Side-chain swaps in an antibody Fv against a LuxR-type helix-turn-helix protein

This site asks a binder to cover a helix where small hydrophobic side chains lie beside arginine, along with an adjoining loop that exposes more charge and polar backbone. The target is an HTH luxR-type domain-containing protein from Nocardioidaceae. All structures and all judgments of binding here come from computation, not experiment.

Target sequence: MVDSGRTPAAAGGWDPSADDVRILQLLSEGHTTDVIARRVGLSERTVRRRLRTIADEIGVDSTIEAVVYAVRARLI

Starting Fv: VH: QVQLQQSGPRLVRPSQTLSLTCAISGDSVSSLFIEWSWIRQSPSRGLEWLGRTLYFLGWYDDYAVSVKSRITVNPDTSRNQFTLQLNSVTPEDTALYYCARMDISGRRGGQGFSYWGQGTLVTVSS VL: QSALTQPASVSGSPGQSITISCTGTSSDIGYYNLVSWYQQHPDKAPKVLLYEVSKRPSGVSSRFSGSKSGNTASLTISGLQAEDQADYHCSSLASNLTEVFGGGTKLTVL

A model of the two together, with the target as the first chain:
């Protein structure tokens, strides 16, 4: 569990998987989770679960905030 | 081709608000993945990033801790420009002020601050 | 006080290589790999030499190279030339998503 009570995550930085980066990138382009799932070869349920995990790891409350964080951190 | 043109006063009295404008051509202030920043330079402190405005699913502003209580960076989409307001200035705010643009897209590979305005030397004195 | 520490000055002779360091805290420079380097000649705006630690924009000589280990980034200029005499600045994205700069380094070509 990432430390709460501060903005995104601790020493060593957030190091998302290639799949996580790809999911966030496709979401930032306006694709729906079903389109994203098809493009990355995962189920839509899996894509939603990975997005919840990403938001938790970053310390934000929503998928939109996770995308915005990734943009501001120049990941996508 | 992107160009940044600065305007604003060159002399400001202590305790007043320093206001500068950066007009943008060849791009939009609301372009996605683009940071619009103010950076100043003085002999004693070198380059100092002051703050940015950025549009991506809403406007996001970030400010350097050293000036956060006194600074505002505002986009103006109708005039395609962004402004710096720095309140309660002192002689320590005397510097050469630049506006600058950075493409922060990970896909394009962010390129650092690649476009700079011409600079505005602002003196804060009585 | 600059967030990133650079040597105030460095010097070298034509043809030599020199290295400029840029050191900060883990939160200021160690959190991301988003370090940039700028060259600044007198009376001109800075010009980006490197971004993302080691990437060169189009038109920047391969004599400029960069690296980062832990909380220290380095700019290396090989085959030093007279026109390399300038000020050099590093910057990084800090963990709080602000930009931080080094204090700058004056390079003298002897």
């Amino acid at each position: 569990m990432v430390d709460s009570g501060r903005t995104p995550a601790a020493a060593g930085g957030w190091d998302p998987s290639a799949d996580d980066v790809r999911i966030l990138q496709l979401l930032s382009e306006g694709h729906t989770t079903d389109v994203i799932a098809r493009r990355v070869g995962l189920s839509e349920r899996t894509v939603r679960r990975r997005l919840r995990t990403i938001a938790d790891e970053i310390g934000v409350d929503s998928t939109i905030e996770a995308v915005v964080y990734a943009v501001r951190a120049r990941l996508i | 081709q992107v160009q940044l043109q600065q305007s604003g006063p060159r002399l400001v009295r202590p305790s007043q608000t320093l206001s500068l404008t950066c007009a943008i051509s060849g791009d939009s202030v609301s372009s996605l993945f683009i940071e619009w920043s103010w950076i100043r330079q003085s002999p004693s402190r070198g380059l100092e990033w002051l703050g940015r405005t950025l549009y991506f699913l809403g406007w996001y502003d970030d400010y350097a801790v050293s000036v956060k209580s006194r600074i505002t960076v505002n986009p103006d989409t109708s005039r395609n420009q962004f402004t710096l307001q720095l309140n309660s200035v002192t002689p320590e705010d005397t510097a050469l002020y630049y506006c600058a643009r950075m493409d922060i897209s990970g896909r394009r590979g962010g390129q650092g601050f690649s476009y700079w305005g011409q600079g505005t030397l602002v003196t804060v004195s009585s | 006080q600059s967030a990133l520490t650079q040597p105030a000055s460095v010097s070298g002779s034509p043809g030599q290589s020199i290295t400029i360091s840029c050191t900060g805290t883990s939160s200021d420079i160690g959190y991301y790999n988003l370090v940039s380097w700028y060259q600044q000649h007198p009376d001109k705006a800075p010009k980006v030499l490197l971004y993302e630690v080691s990437k060169r924009p189009s038109g920047v000589s391969s004599r400029f190279s960069g690296s980062k280990s832990g909380n220290t980034a380095s700019l290396t200029i090989s085959g030093l030339q007279a026109e390399d005499q300038a000020d050099y600045h590093c910057s990084s994205l800090a963990s709080n998503l602000t930009e931080v700069f080094g204090g700058g380094t004056k390079l003298t070509v002897l």

Numbering runs sequentially along each chain. Binder residues carry a VH or VL label, and unlabelled residues belong to the target. At the start, CDR-H1 and CDR-H2 cover helix residues Val67, Val68 and Val71. VH Asp62 forms a salt bridge with Arg72, while VH Glu35 and VL Glu99 pair with Arg74 in the loop. Each mutant is made from, and compared with, the running best.

Swapping VH phenylalanine 33 to valine, VH methionine 102 to glutamine and VH isoleucine 104 to valine ranks far lower. The original CDR-H1 and CDR-H3 residues cover Val71 and Arg74. Smaller or more polar replacements probably thin that cover, but the mutant has no reliable pose to confirm it.

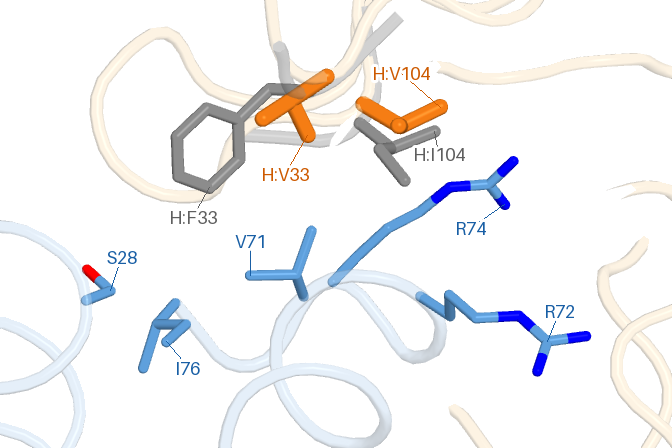
VH isoleucine 104 to valine and VH phenylalanine 33 to valine near Val71 and Arg74, with old side chains gray, new ones orange and target residues blue. Here and below, any dashes link polar atoms that lie close in one sampled model; only those that persist from model to model count as bonds in the text.

VH tyrosine 60 to proline is expected to hurt greatly. This CDR-H2 tyrosine lies against Val68 and Arg72. The mutant's placement is uncertain, but proline removes the aromatic ring and may also distort the backbone.

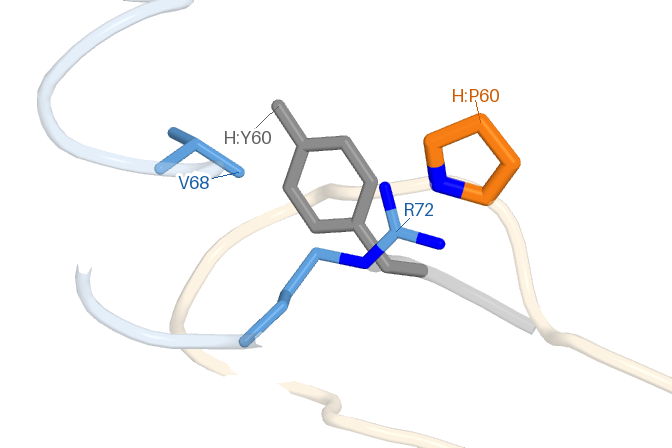
VH tyrosine 60 to proline, overlaid on the earlier pose, beside Val68 and Arg72.

VH isoleucine 104 to leucine ranks lower. Isoleucine touches Val71 and Arg74, while the leucine's contacts cannot be assigned with confidence. Since the two are isomers, shape seems to matter beyond hydrophobicity.

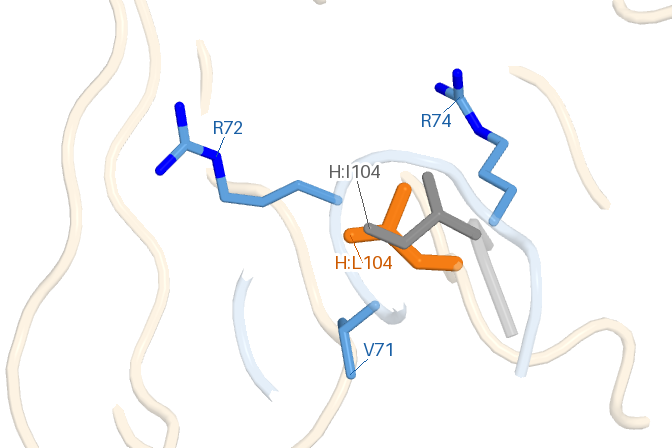
VH isoleucine 104 to leucine beside Val71, Arg72 and Arg74.

A mutant combining VH glycine 106 to proline, VL tyrosine 32 to glutamate and VL leucine 34 to tyrosine ranks lower. Beforehand, VH Gly106 makes a backbone hydrogen bond with Ile76, VL Tyr32 bonds to Tyr69 and touches Ala73, and VL Leu34 meets Arg74. Without a dependable new pose, the cause stays unresolved.

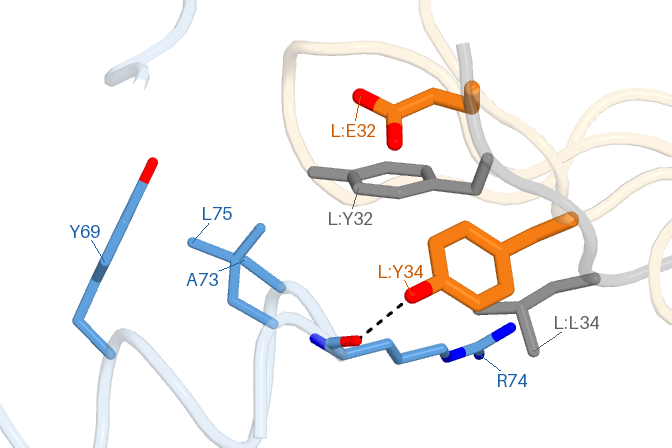
VL leucine 34 to tyrosine and VL tyrosine 32 to glutamate near Tyr69, Ala73 and Arg74.

Together, VH phenylalanine 33 to tryptophan, VH phenylalanine 56 to isoleucine and VH glycine 106 to tryptophan rank far lower. VH Phe56 spans the three helix valines, and VH Phe33 adjoins Val71. Losing one ring while adding bulk elsewhere may spoil the fit, although the modelled complex is too uncertain to show this.

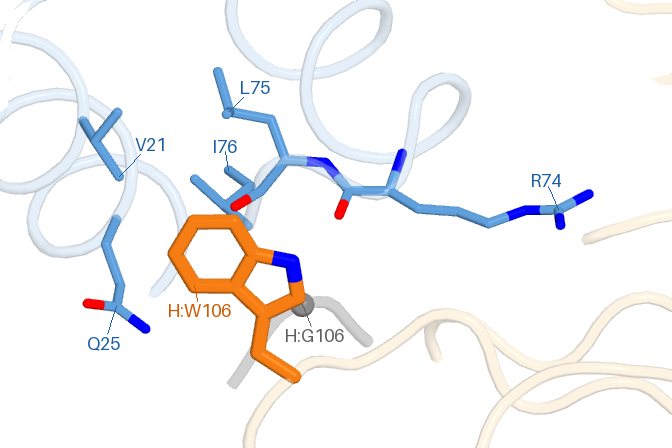
VH glycine 106 to tryptophan, overlaid on the earlier pose, near Val21, Gln25 and Ile76.

Changing VH isoleucine 104 to leucine, VL tyrosine 31 to threonine and VL leucine 97 to aspartate is expected to hurt badly. VL Tyr31 lies along Ala9, Ala10 and Gly13, and VL Leu97 covers Tyr69, Arg72 and Ala73. No trustworthy pose emerges. The VH swap already ranks lower alone, and short polar replacements in VL plausibly cost further packing.

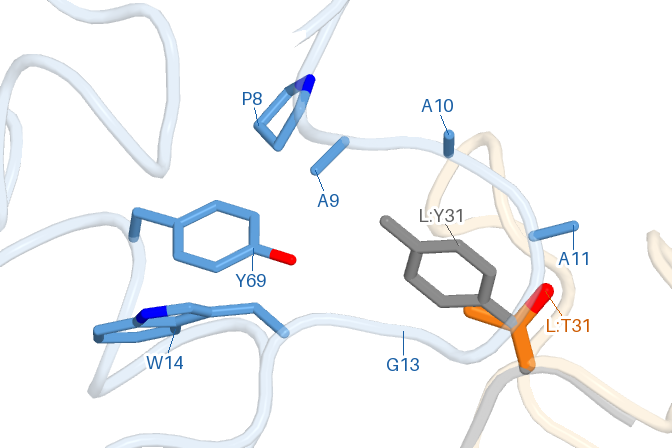
VL tyrosine 31 to threonine, overlaid on the earlier pose, near Ala9, Ala10 and Gly13.

Pairing VH arginine 52 to aspartate with VH isoleucine 104 to tryptophan ranks far lower. VH Arg52 sits near the like charge of Arg74, so reversing it looks attractive. However, two glutamates already serve Arg74, and tryptophan may crowd Val71. The pose is unreliable, and neither swap can be blamed alone.

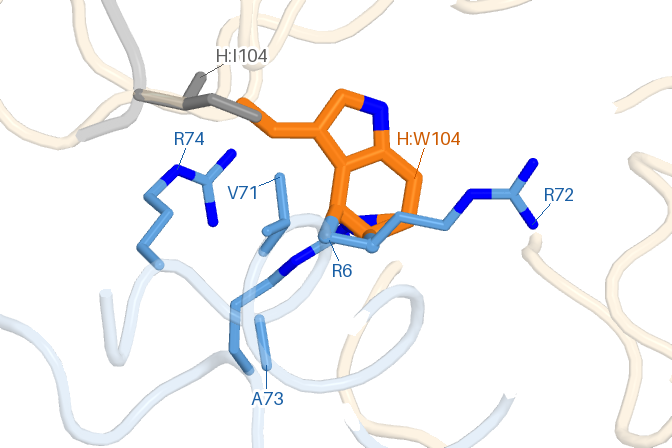
VH isoleucine 104 to tryptophan near Val71, Arg72 and Arg74.

With VH arginine 107 to tyrosine, VL leucine 93 to phenylalanine and VL leucine 97 to methionine, the rank is essentially unchanged, and the starting Fv remains the running best. Both CDR-L3 replacements keep their partners, suggesting some tolerance for other hydrophobic shapes. VH Tyr107 trades contact with Gln25 and a salt bridge to Glu29 for contact with Val21. Gains and losses elsewhere may cancel.

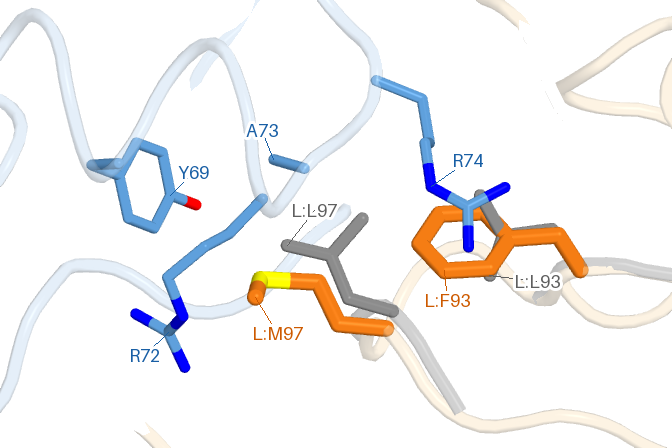
VL leucine 97 to methionine and VL leucine 93 to phenylalanine near Tyr69, Ala73 and Arg74, with the old binder overlaid on the new pose.

The mutant carrying VH phenylalanine 33 to tyrosine and VL tyrosine 32 to arginine ranks higher and becomes the running best. VH Tyr33 still rests on Val71. In CDR-L1, VL Arg32 gives up the bond to Tyr69, instead hydrogen bonding to the backbone of Ala73 and Arg74 and touching Leu75. VH Gly106 meanwhile loses its bond to Ile76. Arginine's long reach and multiple donors may suit exposed backbone carbonyls, but the gain belongs to the pair.

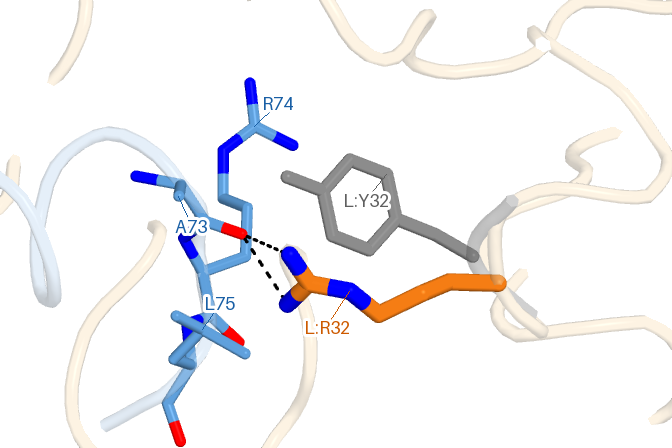
VL tyrosine 32 to arginine near Ala73, Arg74 and Leu75, with the old binder overlaid on the new pose.

Swapping VH phenylalanine 56 to tyrosine, VH glycine 106 to arginine and VL leucine 34 to tryptophan is expected to help, and all three are carried forward. VH Tyr56 keeps the valine contacts. Where glycine only grazed Ile76, VH Arg106 lies along Arg74, Leu75 and Ile76. VL Trp34 retains contact with Arg74 and adds a hydrogen bond to the Ala73 backbone, while VL Arg32 shifts its backbone bonding to Trp14. Fuller coverage of the loop is a likely reason.

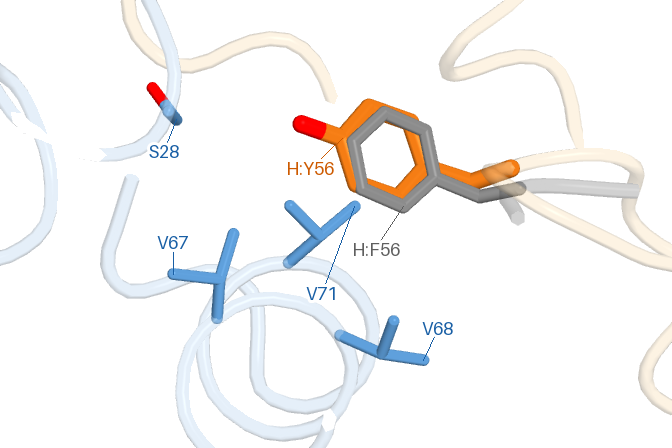
VH phenylalanine 56 to tyrosine beside Val67, Val68 and Val71.

VH isoleucine 104 to glutamine ranks lower. Glutamine still reaches Arg74 but loses Val71, and VH Arg106 also parts from Arg74. A polar amide appears to fit beside this valine less well than the compact, branched isoleucine.

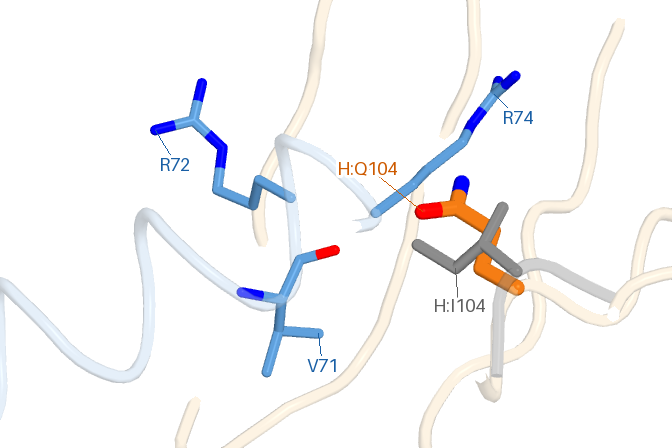
VH isoleucine 104 to glutamine beside Val71, Arg72 and Arg74.

VL leucine 93 to glutamine ranks higher and joins the running best. This CDR-L3 position stays against Arg74 and gains a hydrogen bond to the Arg72 backbone, which a leucine side chain cannot make. VH Met102 also regains Arg74, and VL Tyr31 touches Gly13 and bonds to the Trp14 backbone. The single swap earns the credit, probably by satisfying a backbone group without sacrificing packing.

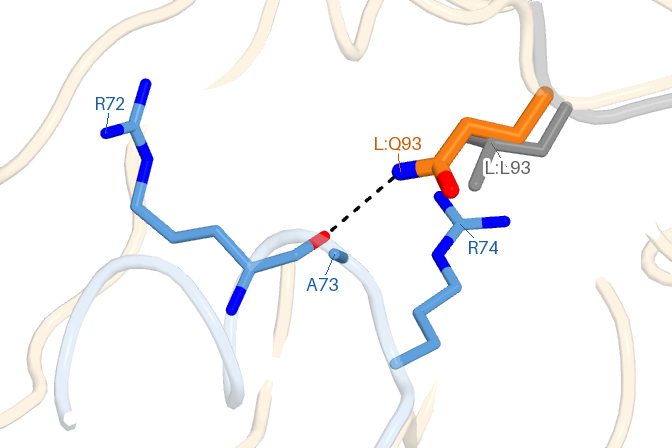
VL leucine 93 to glutamine beside Arg72, Ala73 and Arg74.

Returning VL arginine 32 to tyrosine and VL tryptophan 34 to leucine ranks far lower. The tyrosine recovers its bond to Tyr69, but the pair's bonds to the Trp14 and Ala73 backbone vanish, as does that from VL Gln93 to Arg72. The two CDR-L1 residues seem to support a shared network, though their separate contributions remain unknown.

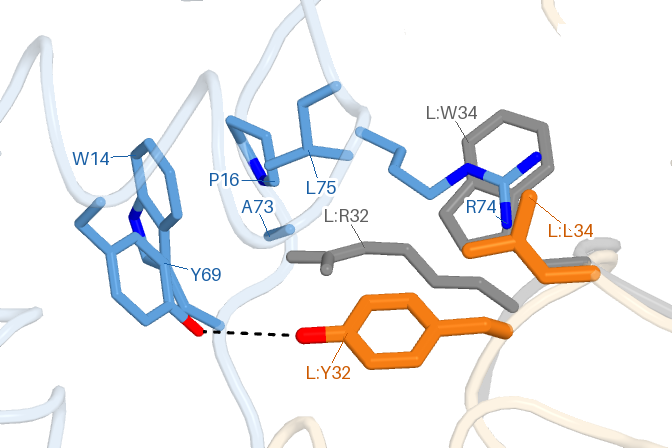
VL arginine 32 to tyrosine and VL tryptophan 34 to leucine near Trp14, Tyr69, Ala73 and Arg74.

VH arginine 106 to leucine is expected to hurt. Leucine touches Arg74, Leu75 and Ile76 just as arginine does, although VH Met102 loses Arg74. These contacts do not clearly explain the drop; arginine's length or charge may contribute.

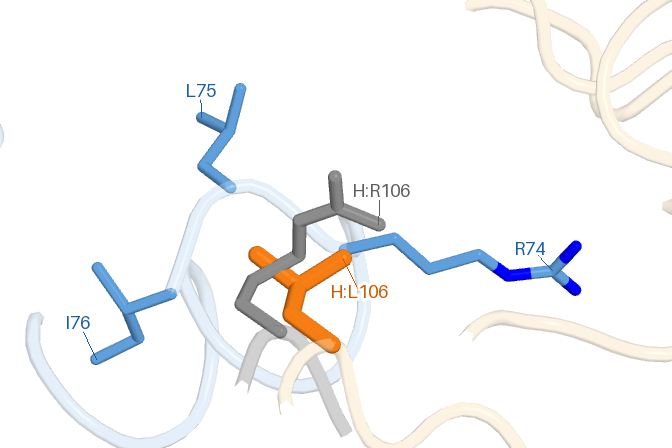
VH arginine 106 to leucine beside Arg74, Leu75 and Ile76.

VL serine 95 to asparagine leaves the rank about level and is not kept. Serine only brushes Gly12, Gly13 and Tyr69, whereas asparagine settles against Gly13. That added CDR-L3 contact apparently counts for little.

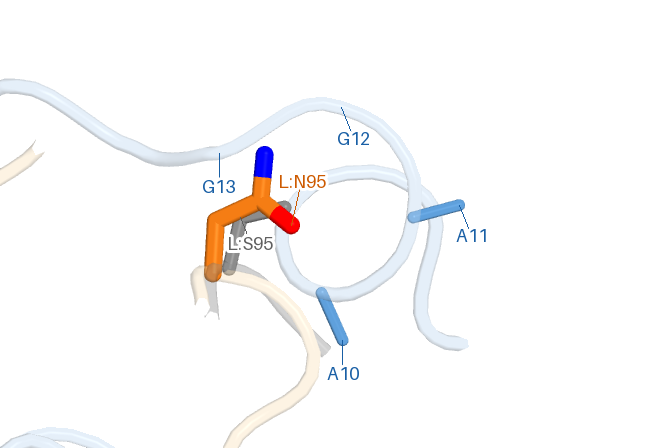
VL serine 95 to asparagine near Gly12 and Gly13.

Combining VH isoleucine 104 to leucine, VH arginine 107 to tyrosine and VL serine 95 to leucine ranks far lower. Two marginal positions gain contacts, VH Tyr107 with Gln25 and Ile76, and VL Leu95 with Gly12. However, VH Leu104 loses Val71, and Arg74 loses both its salt bridge with VH Glu35 and its contact with VH Arg106. The central losses probably outweigh the peripheral gains.

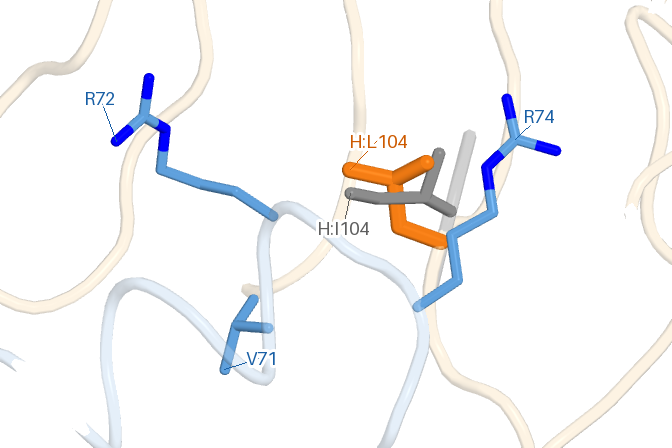
VH isoleucine 104 to leucine near Val71, Arg72 and Arg74.

The best design overall ranks far higher than the start and has a confidently predicted interface. It carries VH Tyr33, VH Tyr56, VH Arg106, VL Arg32, VL Trp34 and VL Gln93.

Final Fv: VH: QVQLQQSGPRLVRPSQTLSLTCAISGDSVSSLYIEWSWIRQSPSRGLEWLGRTLYYLGWYDDYAVSVKSRITVNPDTSRNQFTLQLNSVTPEDTALYYCARMDISRRRGGQGFSYWGQGTLVTVSS VL: QSALTQPASVSGSPGQSITISCTGTSSDIGYRNWVSWYQQHPDKAPKVLLYEVSKRPSGVSSRFSGSKSGNTASLTISGLQAEDQADYHCSSQASNLTEVFGGGTKLTVL

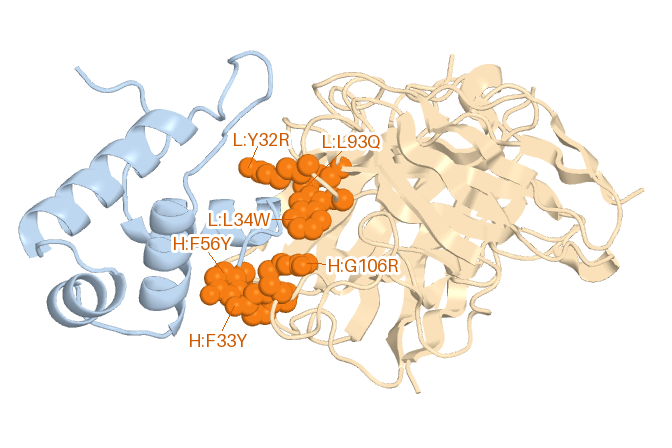
The whole final complex, with the target pale blue, the binder pale orange and side chains that differ from the start as orange spheres.

The predictions favor hydrophobic cover over Val68 and Val71, supplied by aromatic rings at VH positions 33, 56 and 60 and by isoleucine at VH 104. The favored design also keeps hydrophobic VL Leu97 against the helix and retains VH Glu35, VH Asp62 and VL Glu99 opposite the target's arginines, although no swap tests those acids. Around the loops, the predictions favor arginine at VH 106 and side chains that hydrogen bond to the target backbone: VL Gln93, and VL Arg32 and VL Trp34 as a pair. They disfavor proline at VH 60, leucine at VH 106, restoring the original CDR-L1 pair, and every tested mutant that replaces VH Ile104.